# Mutating a nanobody against a phage gp6-like head-tail connector protein

The target was a phage gp6-like head-tail connector protein from Bacillus, possibly a single domain of it. The nanobody's site spanned a helical surface, the target's N-terminal segment and a loop between helices.

Target sequence: MALTLDEAKEYLRIDGDEDDNLVSFFISAAAKHMENAGVKDTESDLYKMAALIYVADAYENRTTANSGTKIAGMILQLR

Starting nanobody: EVKLVESGGGLVQPGGSLRLSCAASGGISSVNTMGWYRQTPGKQRDLVADINNNGFTNYGDSVKGRFTISRDNTKNTVYLQMNSLKPEDTAVYYCARSKAVVGPIRPEDVDYWGQGTQVTVSS

A model of the two together, with the target as the first chain:
């Protein structure tokens, strides 16, 4: 299931377009992180939720780099 | 509203190379995924490769290592470099565009399709 920018913005409760590139970048980073961790199942709702959790953490806590650890258990199930 | 124009198909010998181009025109959104699907008669469209505006790529298993997708956002154009072509690569290749931020994009998630370009690999 493909994640759209509008879906991510709805999850984050973002109005307007000023952060579109930033949110897109965080979605791409979440996907890359999961790919590097060996995730193969990208079609499930679990994958979409993991991406959203990563993006929400990255967006709201830009000064910390721990979003990967918050989804580690989900990554193990998606392998 | 969005139009996709493919070019670069044709006939090539096994082991040869082709480069496909797909130019997008019309509506403008910088956040999207574009790519290529291929279809042989009687079969469903299969993902060949896709790439998003940040450079995140996906490849079908049968083309990994032989095909390279790239993207020029300033021209709204996506390129597929196809090397080491095999007869099994013979198909109609369709450009696709989706509002999804990352792939791999399934055919049902494609918002716009190109007209298709024939690639034939035969001796």
């Amino acid at each position: 299931m493909a994640l759209t920018l509008d879906e991510a913005k709805e999850y984050l409760r973002i109005d307007g377009d000023e952060d579109d590139n930033l949110v897109s970048f965080f979605i791409s980073a979440a996907a890359k992180h999961m790919e590097n961790a060996g995730v193969k199942d990208t079609e499930s709702d679990l994958y979409k939720m993991a991406a959203l959790i990563y993006v929400a953490d990255a967006y709201e806590n830009r000064t910390t780099a721990n979003s990967g650890t918050k989804i580690a258990g989900m990554i193990l199930q998606l392998r | 509203e969005v139009k996709l124009v493919e070019s670069g198909g044709g006939l090539v010998q096994p082991g040869g190379s082709l480069r496909l181009s797909c130019a997008a025109s019309g509506g403008i959104s910088s956040v999207n995924t574009m790519g290529w699907y291929r279809q042989t008669p009687g079969k469903q469209r299969d993902l060949v490769a896709d790439i998003n505006n940040n450079g995140f790529t996906n490849y079908g298993d049968s083309v990994k290592g032989r095909f390279t997708i790239s993207r020029d956002n300033t021209k709204n154009t996506v390129y597929l470099q196809m090397n080491s072509l095999k007869p099994e690569d013979t198909a109609v290749y369709y450009c696709a565009r989706s509002k999804a931020v990352v792939g791999p994009i399934r055919p049902e998630d494609v918002d716009y399709w190109g007209q298709g370009t024939q690639v034939t690999v035969s001796s």

Nothing here was measured; every structure and outcome is a computed prediction.

In the starting model, the nanobody's first two binding loops, CDR1 and CDR2, lay along the target helix bearing Ser24, Ser28 and Ala31. CDR3 also reached the target's N-terminal segment and its loop residues Thr42 and Glu43. This design served as the current lead until a variant outranked it, and each trial mutated the lead of the moment.

## Trial 1: p.Phe56Ile/p.Asp109Glu

The pair p.Phe56Ile/p.Asp109Glu was predicted to come out behind the current lead. In CDR2, Phe56 had rested against target Ala31 and Lys32, while Asp109 in CDR3 only grazed target Ala2. Losing the aromatic ring may have cost packing, but the variant could not be placed reliably, and neither mutation was tested alone.

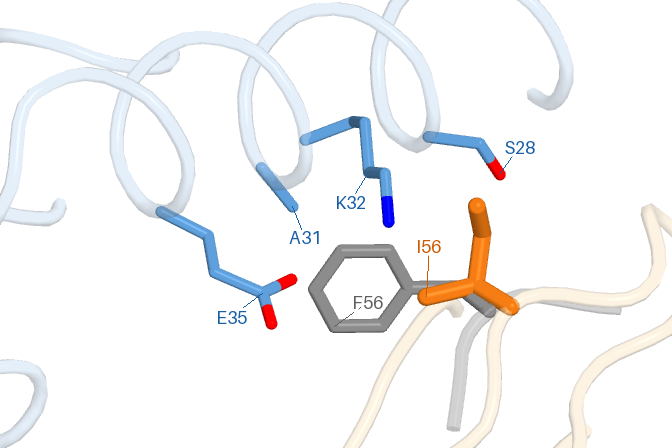
The p.Phe56Ile mutation, with the old side chain gray, the new one orange, and target Ser28, Ala31, Lys32 and Glu35 blue. In every panel, a dashed line is a polar contact in that particular model; the text follows the consensus of the predictions, so the two can differ.

## Trial 2: p.Asn54Ile

Scoring of p.Asn54Ile against the target placed it below the current lead. Asn54 in CDR2 had hydrogen-bonded to target Ser24 and Ser28. No dependable pose emerged, but an isoleucine side chain cannot form such bonds, which probably explains the drop.

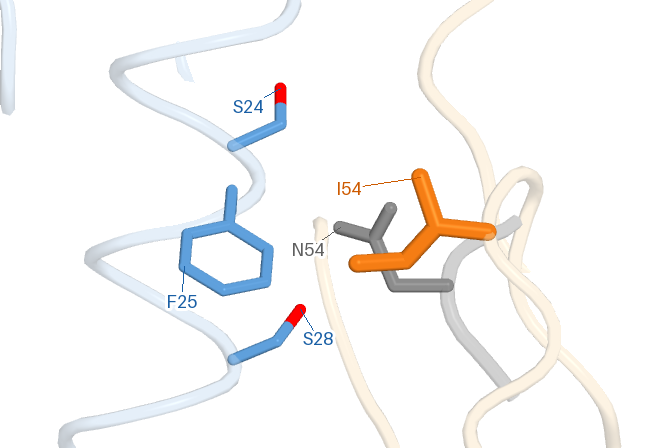
The p.Asn54Ile mutation beside target Ser24, Phe25 and Ser28.

## Trial 3: p.Arg106Lys

With p.Arg106Lys, binding was predicted to be comparable, and the current lead stayed. Arg106 in CDR3 had formed a salt bridge with target Glu43. Lysine still lay against the glutamate but lost the bridge, suggesting that this charge pair contributed little.

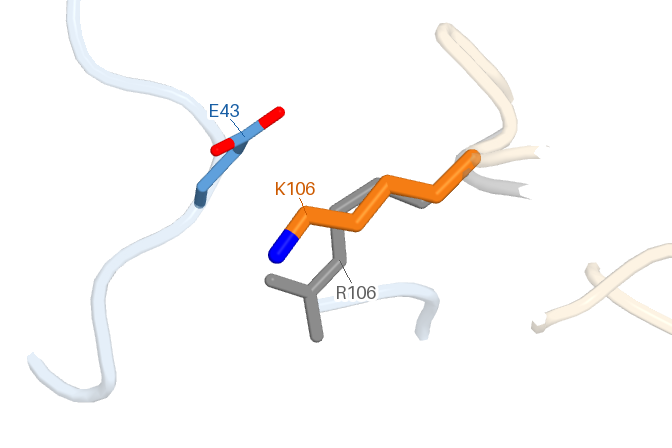
The p.Arg106Lys mutation beside target Glu43.

## Trial 4: p.Val31Ile/p.Phe56Tyr

The verdict on p.Val31Ile/p.Phe56Tyr was a probable improvement, and both mutations entered the current lead. In CDR1, Ile31 contacted target Leu5 and Ser24, as valine had. Tyr56 kept the ring against target Ala31 and Lys32 and added a hydrogen bond to target Glu35. Adding a hydroxyl without sacrificing packing is a plausible source of the gain, although the larger isoleucine may also have contributed.

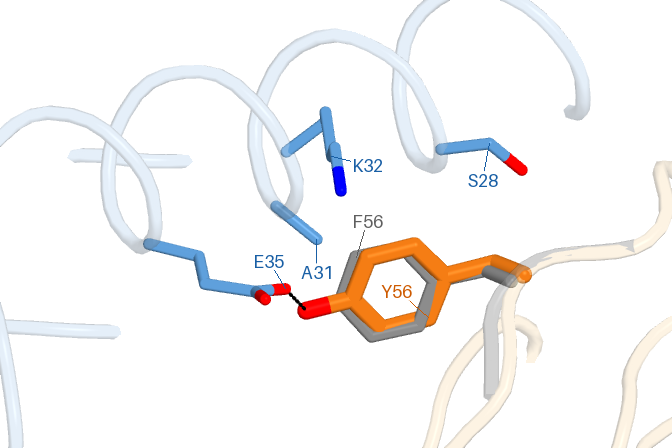
The p.Phe56Tyr mutation with target Ser28, Ala31, Lys32 and Glu35.

## Trial 5: p.Pro104Thr

The p.Pro104Thr variant was predicted to finish ahead, and it became the current lead. Pro104 in CDR3 had only brushed target Thr42 and Glu43. Threonine formed backbone hydrogen bonds with target Ala2 and Thr42, bonded to that same Thr42 through its hydroxyl, and leaned on target Glu43. Proline has neither a backbone NH nor a hydroxyl, so both groups may have helped.

Nearby, nanobody Val102 gained packing and a backbone bond with target Leu3. The gains apparently outweighed the loss of Asn54's bond to the target Ser24 backbone and of some packing by nanobody Ala100 and Val101.

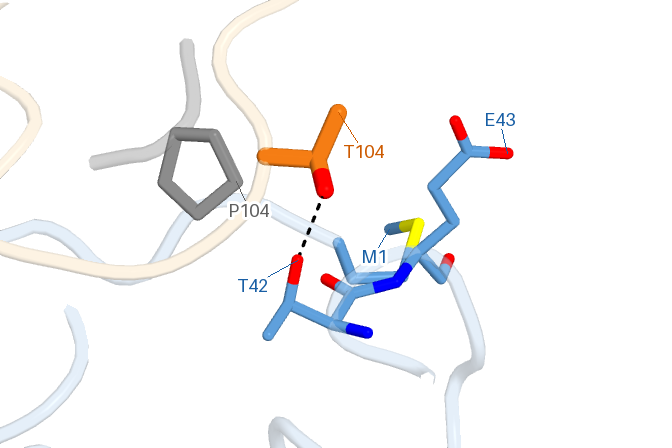
The p.Pro104Thr mutation near target Met1, Thr42 and Glu43, with the old binder laid onto the new pose.

## Trial 6: p.Tyr56Leu

Scoring put p.Tyr56Leu below the current lead. Leucine lost the hydrogen bond to target Glu35 and scarcely reached target Ala31 and Lys32. The shorter, nonpolar side chain seemed unable to span this patch as tyrosine had.

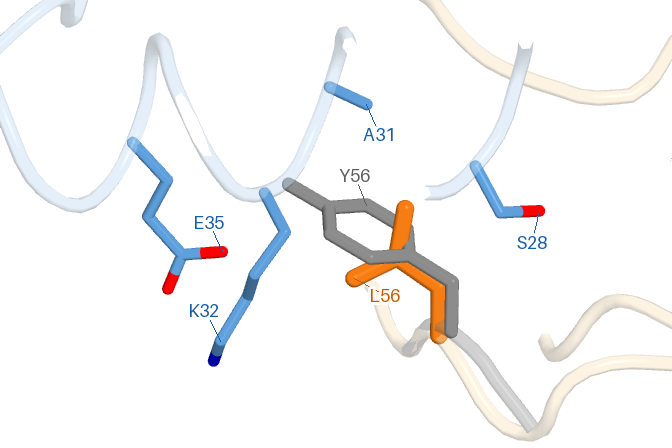
The p.Tyr56Leu mutation facing target Ser28, Ala31, Lys32 and Glu35.

## Trial 7: p.Val102Trp/p.Asp109Ser

With p.Val102Trp/p.Asp109Ser, binding was expected to be far poorer. Val102 had nestled among target Leu3, Ile27 and Ala31, whereas Asp109 sat at the interface's edge. Tryptophan may have been too large for that hydrophobic patch, but with paired mutations and no trustworthy pose, the cause remained open.

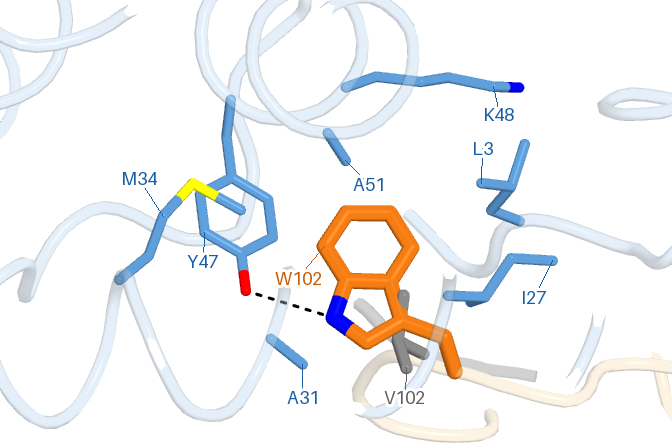
The p.Val102Trp mutation among target residues including Leu3, Ile27, Ala31 and Tyr47.

## Trial 8: p.Asn52Thr/p.Thr104Ile

The combination p.Asn52Thr/p.Thr104Ile was a probable impairment, and a large one. Asn52 in CDR2 had hydrogen-bonded to target Ser28, and Thr104 to target Thr42. The new geometry was uncertain, but threonine has less reach than asparagine and isoleucine lacks a hydroxyl, so either polar contact could have suffered.

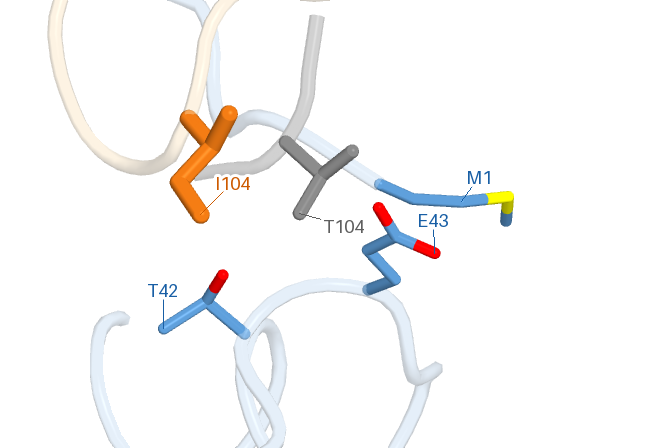
The p.Thr104Ile mutation near target Met1, Thr42 and Glu43.

## Trial 9: p.Gly103Asn

The p.Gly103Asn variant was predicted to fall far behind the current lead. Gly103 in CDR3 had made only glancing contacts, whereas asparagine bonded to target Tyr47 and, through its backbone, to target Ala2. However, nanobody Val102 lost its packing against target Leu3, and nanobody Thr104 lost its backbone pairing with target Ala2 and Thr42. Glycine probably mattered by allowing the loop shape its neighbours needed.

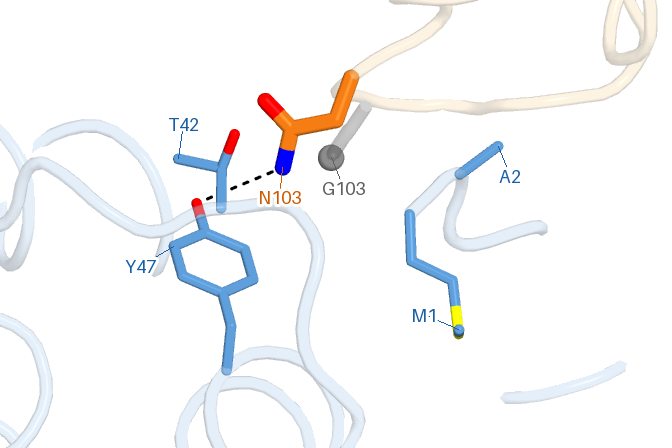
The p.Gly103Asn mutation with target Met1, Ala2, Thr42 and Tyr47.

## Trial 10: p.Asn52Leu/p.Thr104Tyr

Scoring placed p.Asn52Leu/p.Thr104Tyr far below the current lead. Leucine could not replace Asn52's hydrogen bond to target Ser28, and tyrosine may have been too bulky beside target Thr42. The model gave no reliable arrangement, and the two effects could not be separated.

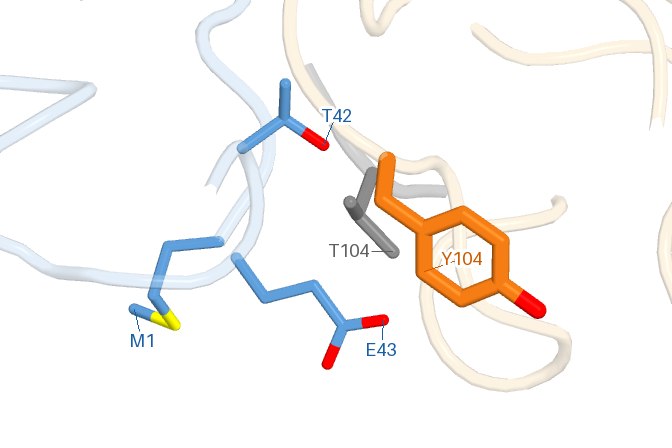
The p.Thr104Tyr mutation near target Met1, Thr42 and Glu43.

## Trial 11: p.Ile31Tyr

With p.Ile31Tyr, predicted binding was much poorer. Tyrosine kept isoleucine's contacts with target Leu5 and Ser24, reached target Asp20 and hydrogen-bonded to target Asn21. Only the contact between nanobody Lys99 and target Thr4 disappeared, so the contacts did not explain so large a drop.

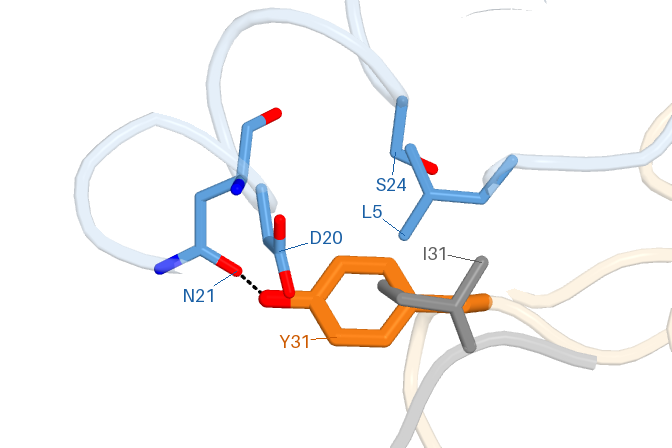
The p.Ile31Tyr mutation beside target Leu5, Asp20, Asn21 and Ser24.

## Trial 12: p.Ile31Thr/p.Val102Phe

For p.Ile31Thr/p.Val102Phe, the forecast was a severe impairment. Ile31 had lain against target Leu5, and Val102 against target Leu3, Ile27 and Ala31. Added polarity at the first position or added bulk at the second could have spoiled this hydrophobic fit, though there was no credible pose to check.

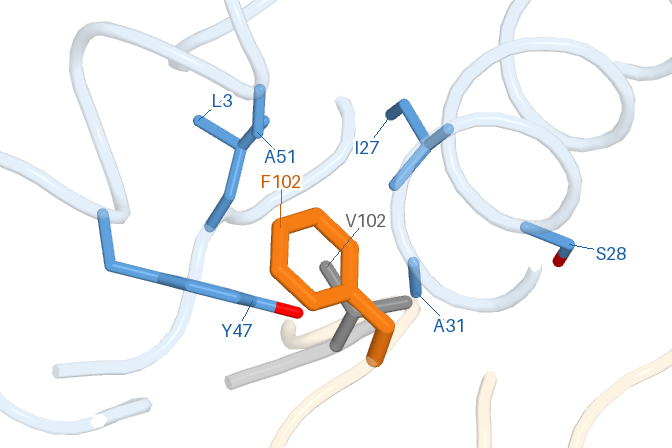
The p.Val102Phe mutation among target residues including Leu3, Ile27, Ala31 and Tyr47.

## Trial 13: p.Asn54Ser

The p.Asn54Ser variant was expected to trail the current lead by a wide margin. Serine lost asparagine's hydrogen bonds to target Ser24 and Ser28 and merely skimmed the helix. Together with the isoleucine result, this suggested that the position needed both the reach and the polarity of the amide.

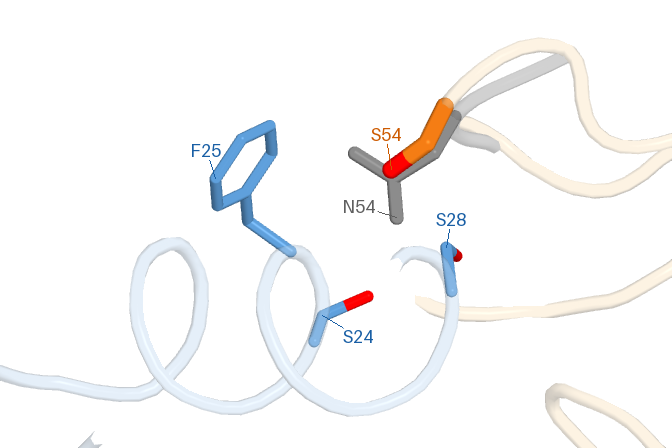
The p.Asn54Ser mutation beside target Ser24, Phe25 and Ser28.

## Trial 14: p.Thr104Lys

Scoring left p.Thr104Lys far below the current lead. Lysine gained a salt bridge to target Glu43, and nanobody Asn53 bonded to target Ser24. Backbone pairing with target Thr42 survived, but the hydroxyl's bonds and the backbone bond to target Ala2 vanished. A charge pair appeared to be a poor exchange for threonine's close polar fit.

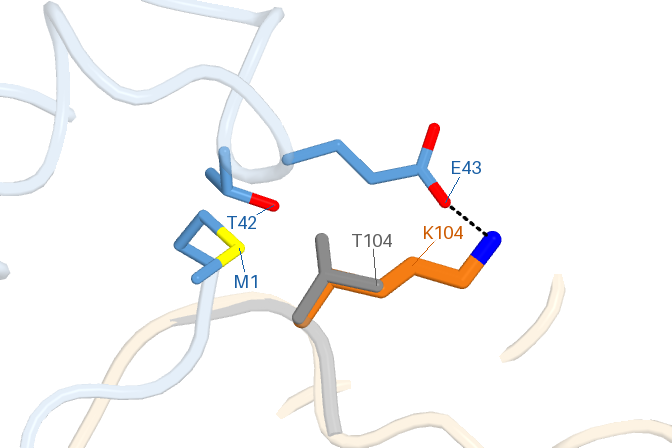
The p.Thr104Lys mutation near target Met1, Thr42 and Glu43.

## Trial 15: p.Gly103Ile/p.Thr104Asn

With p.Gly103Ile/p.Thr104Asn, binding was predicted to be far weaker. The original residues had sat beside target Ala2 and Thr42, but their replacements could not be positioned with confidence. Branched isoleucine may have restricted the loop, or asparagine may have failed to reproduce threonine's bonds.

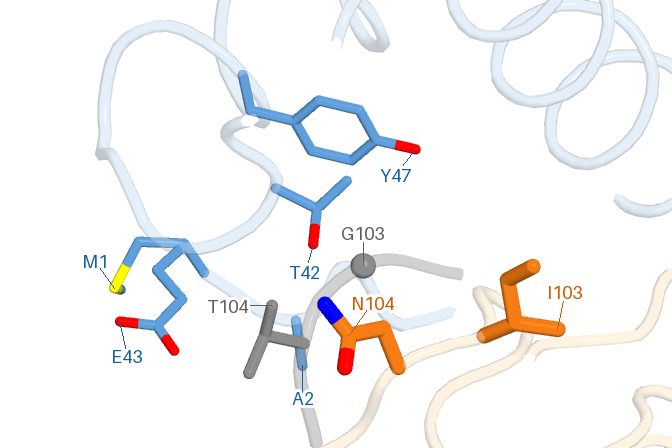
The p.Gly103Ile/p.Thr104Asn variant laid onto the earlier design's pose, with target Met1, Ala2, Thr42, Glu43 and Tyr47.

## Trial 16: p.Gly103Leu/p.Asp109Glu

The pair p.Gly103Leu/p.Asp109Glu amounted to a probable major impairment. The pose shifted, bringing Leu103 against target Ala31, Lys32 and Glu35, while Glu109 met target Ala2. Despite gains elsewhere, nanobody Tyr56 lost its hold on target Ala31 and Glu35, and Val101 left target Thr4. Leucine may have competed for tyrosine's patch, although its effect was not isolated.

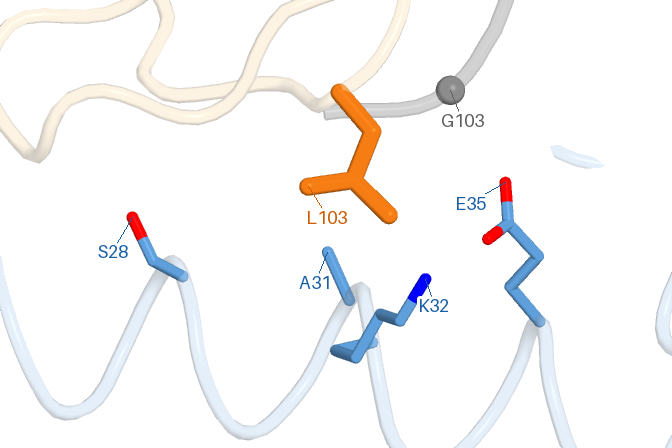
The p.Gly103Leu mutation with target Ser28, Ala31, Lys32 and Glu35, the old binder laid onto the new pose.

## Trial 17: p.Asp109Pro

The p.Asp109Pro variant was predicted to land far behind the current lead. Proline sat more closely against target Ala2 than aspartate had, and nanobody Val101 and Ile105 gained contacts. Yet Val102 lost its bond and packing with target Leu3, and Thr104 lost its backbone bond to target Ala2. The rigid ring may have reshaped CDR3 from a distance.

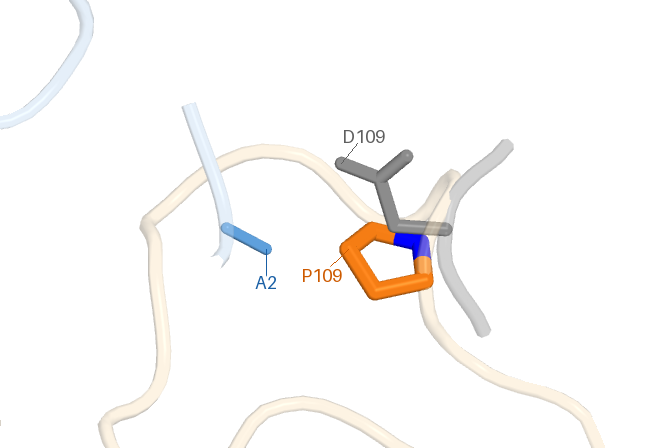
The p.Asp109Pro mutation beside target Ala2.

## The final design: p.Val31Ile/p.Phe56Tyr/p.Pro104Thr

The best design carried the mutations from trials 4 and 5. It was predicted to be far better than the start, with moderate confidence in its modelled interface.

Final nanobody: EVKLVESGGGLVQPGGSLRLSCAASGGISSINTMGWYRQTPGKQRDLVADINNNGYTNYGDSVKGRFTISRDNTKNTVYLQMNSLKPEDTAVYYCARSKAVVGTIRPEDVDYWGQGTQVTVSS

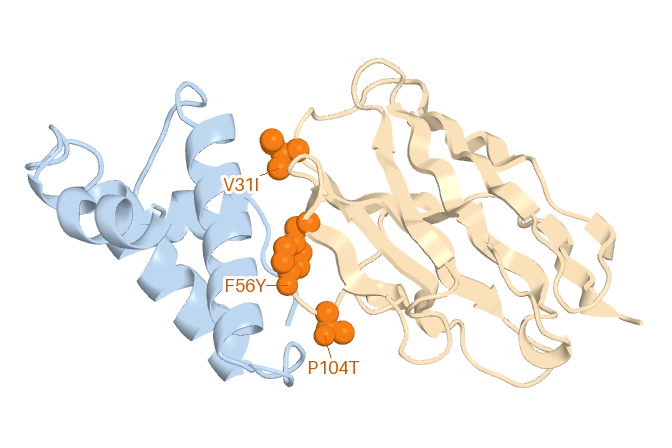
The final complex, with the target pale blue, the nanobody pale orange and the mutated side chains as orange spheres.

## What this target wants from a binder

Along the target helix, the predictions favored asparagines at nanobody positions 52 and 54 to bond with the serines, although only position 54 was tested alone. They also favored tyrosine at 56, covering target Ala31 and Lys32 while reaching target Glu35, and a medium-sized aliphatic residue at 31 against target Leu5.

In CDR3, they favored compact valines at 101 and 102, pairing with the backbone of target Leu3 and resting against target Ile27, though 101 was never varied. Glycine at 103 and threonine at 104 completed the modelled fit to target Ala2 and Thr42.

The predictions argued against tyrosine at 31, shortening or removing the amide at 54, leucine at 56, replacing Gly103 or Thr104, and proline at 109. Aromatic residues at 102 also fared badly, though only in paired mutations. Salt bridges to target Glu43 brought no evident benefit, and new contacts did not compensate when CDR3 lost its backbone bonds to the target.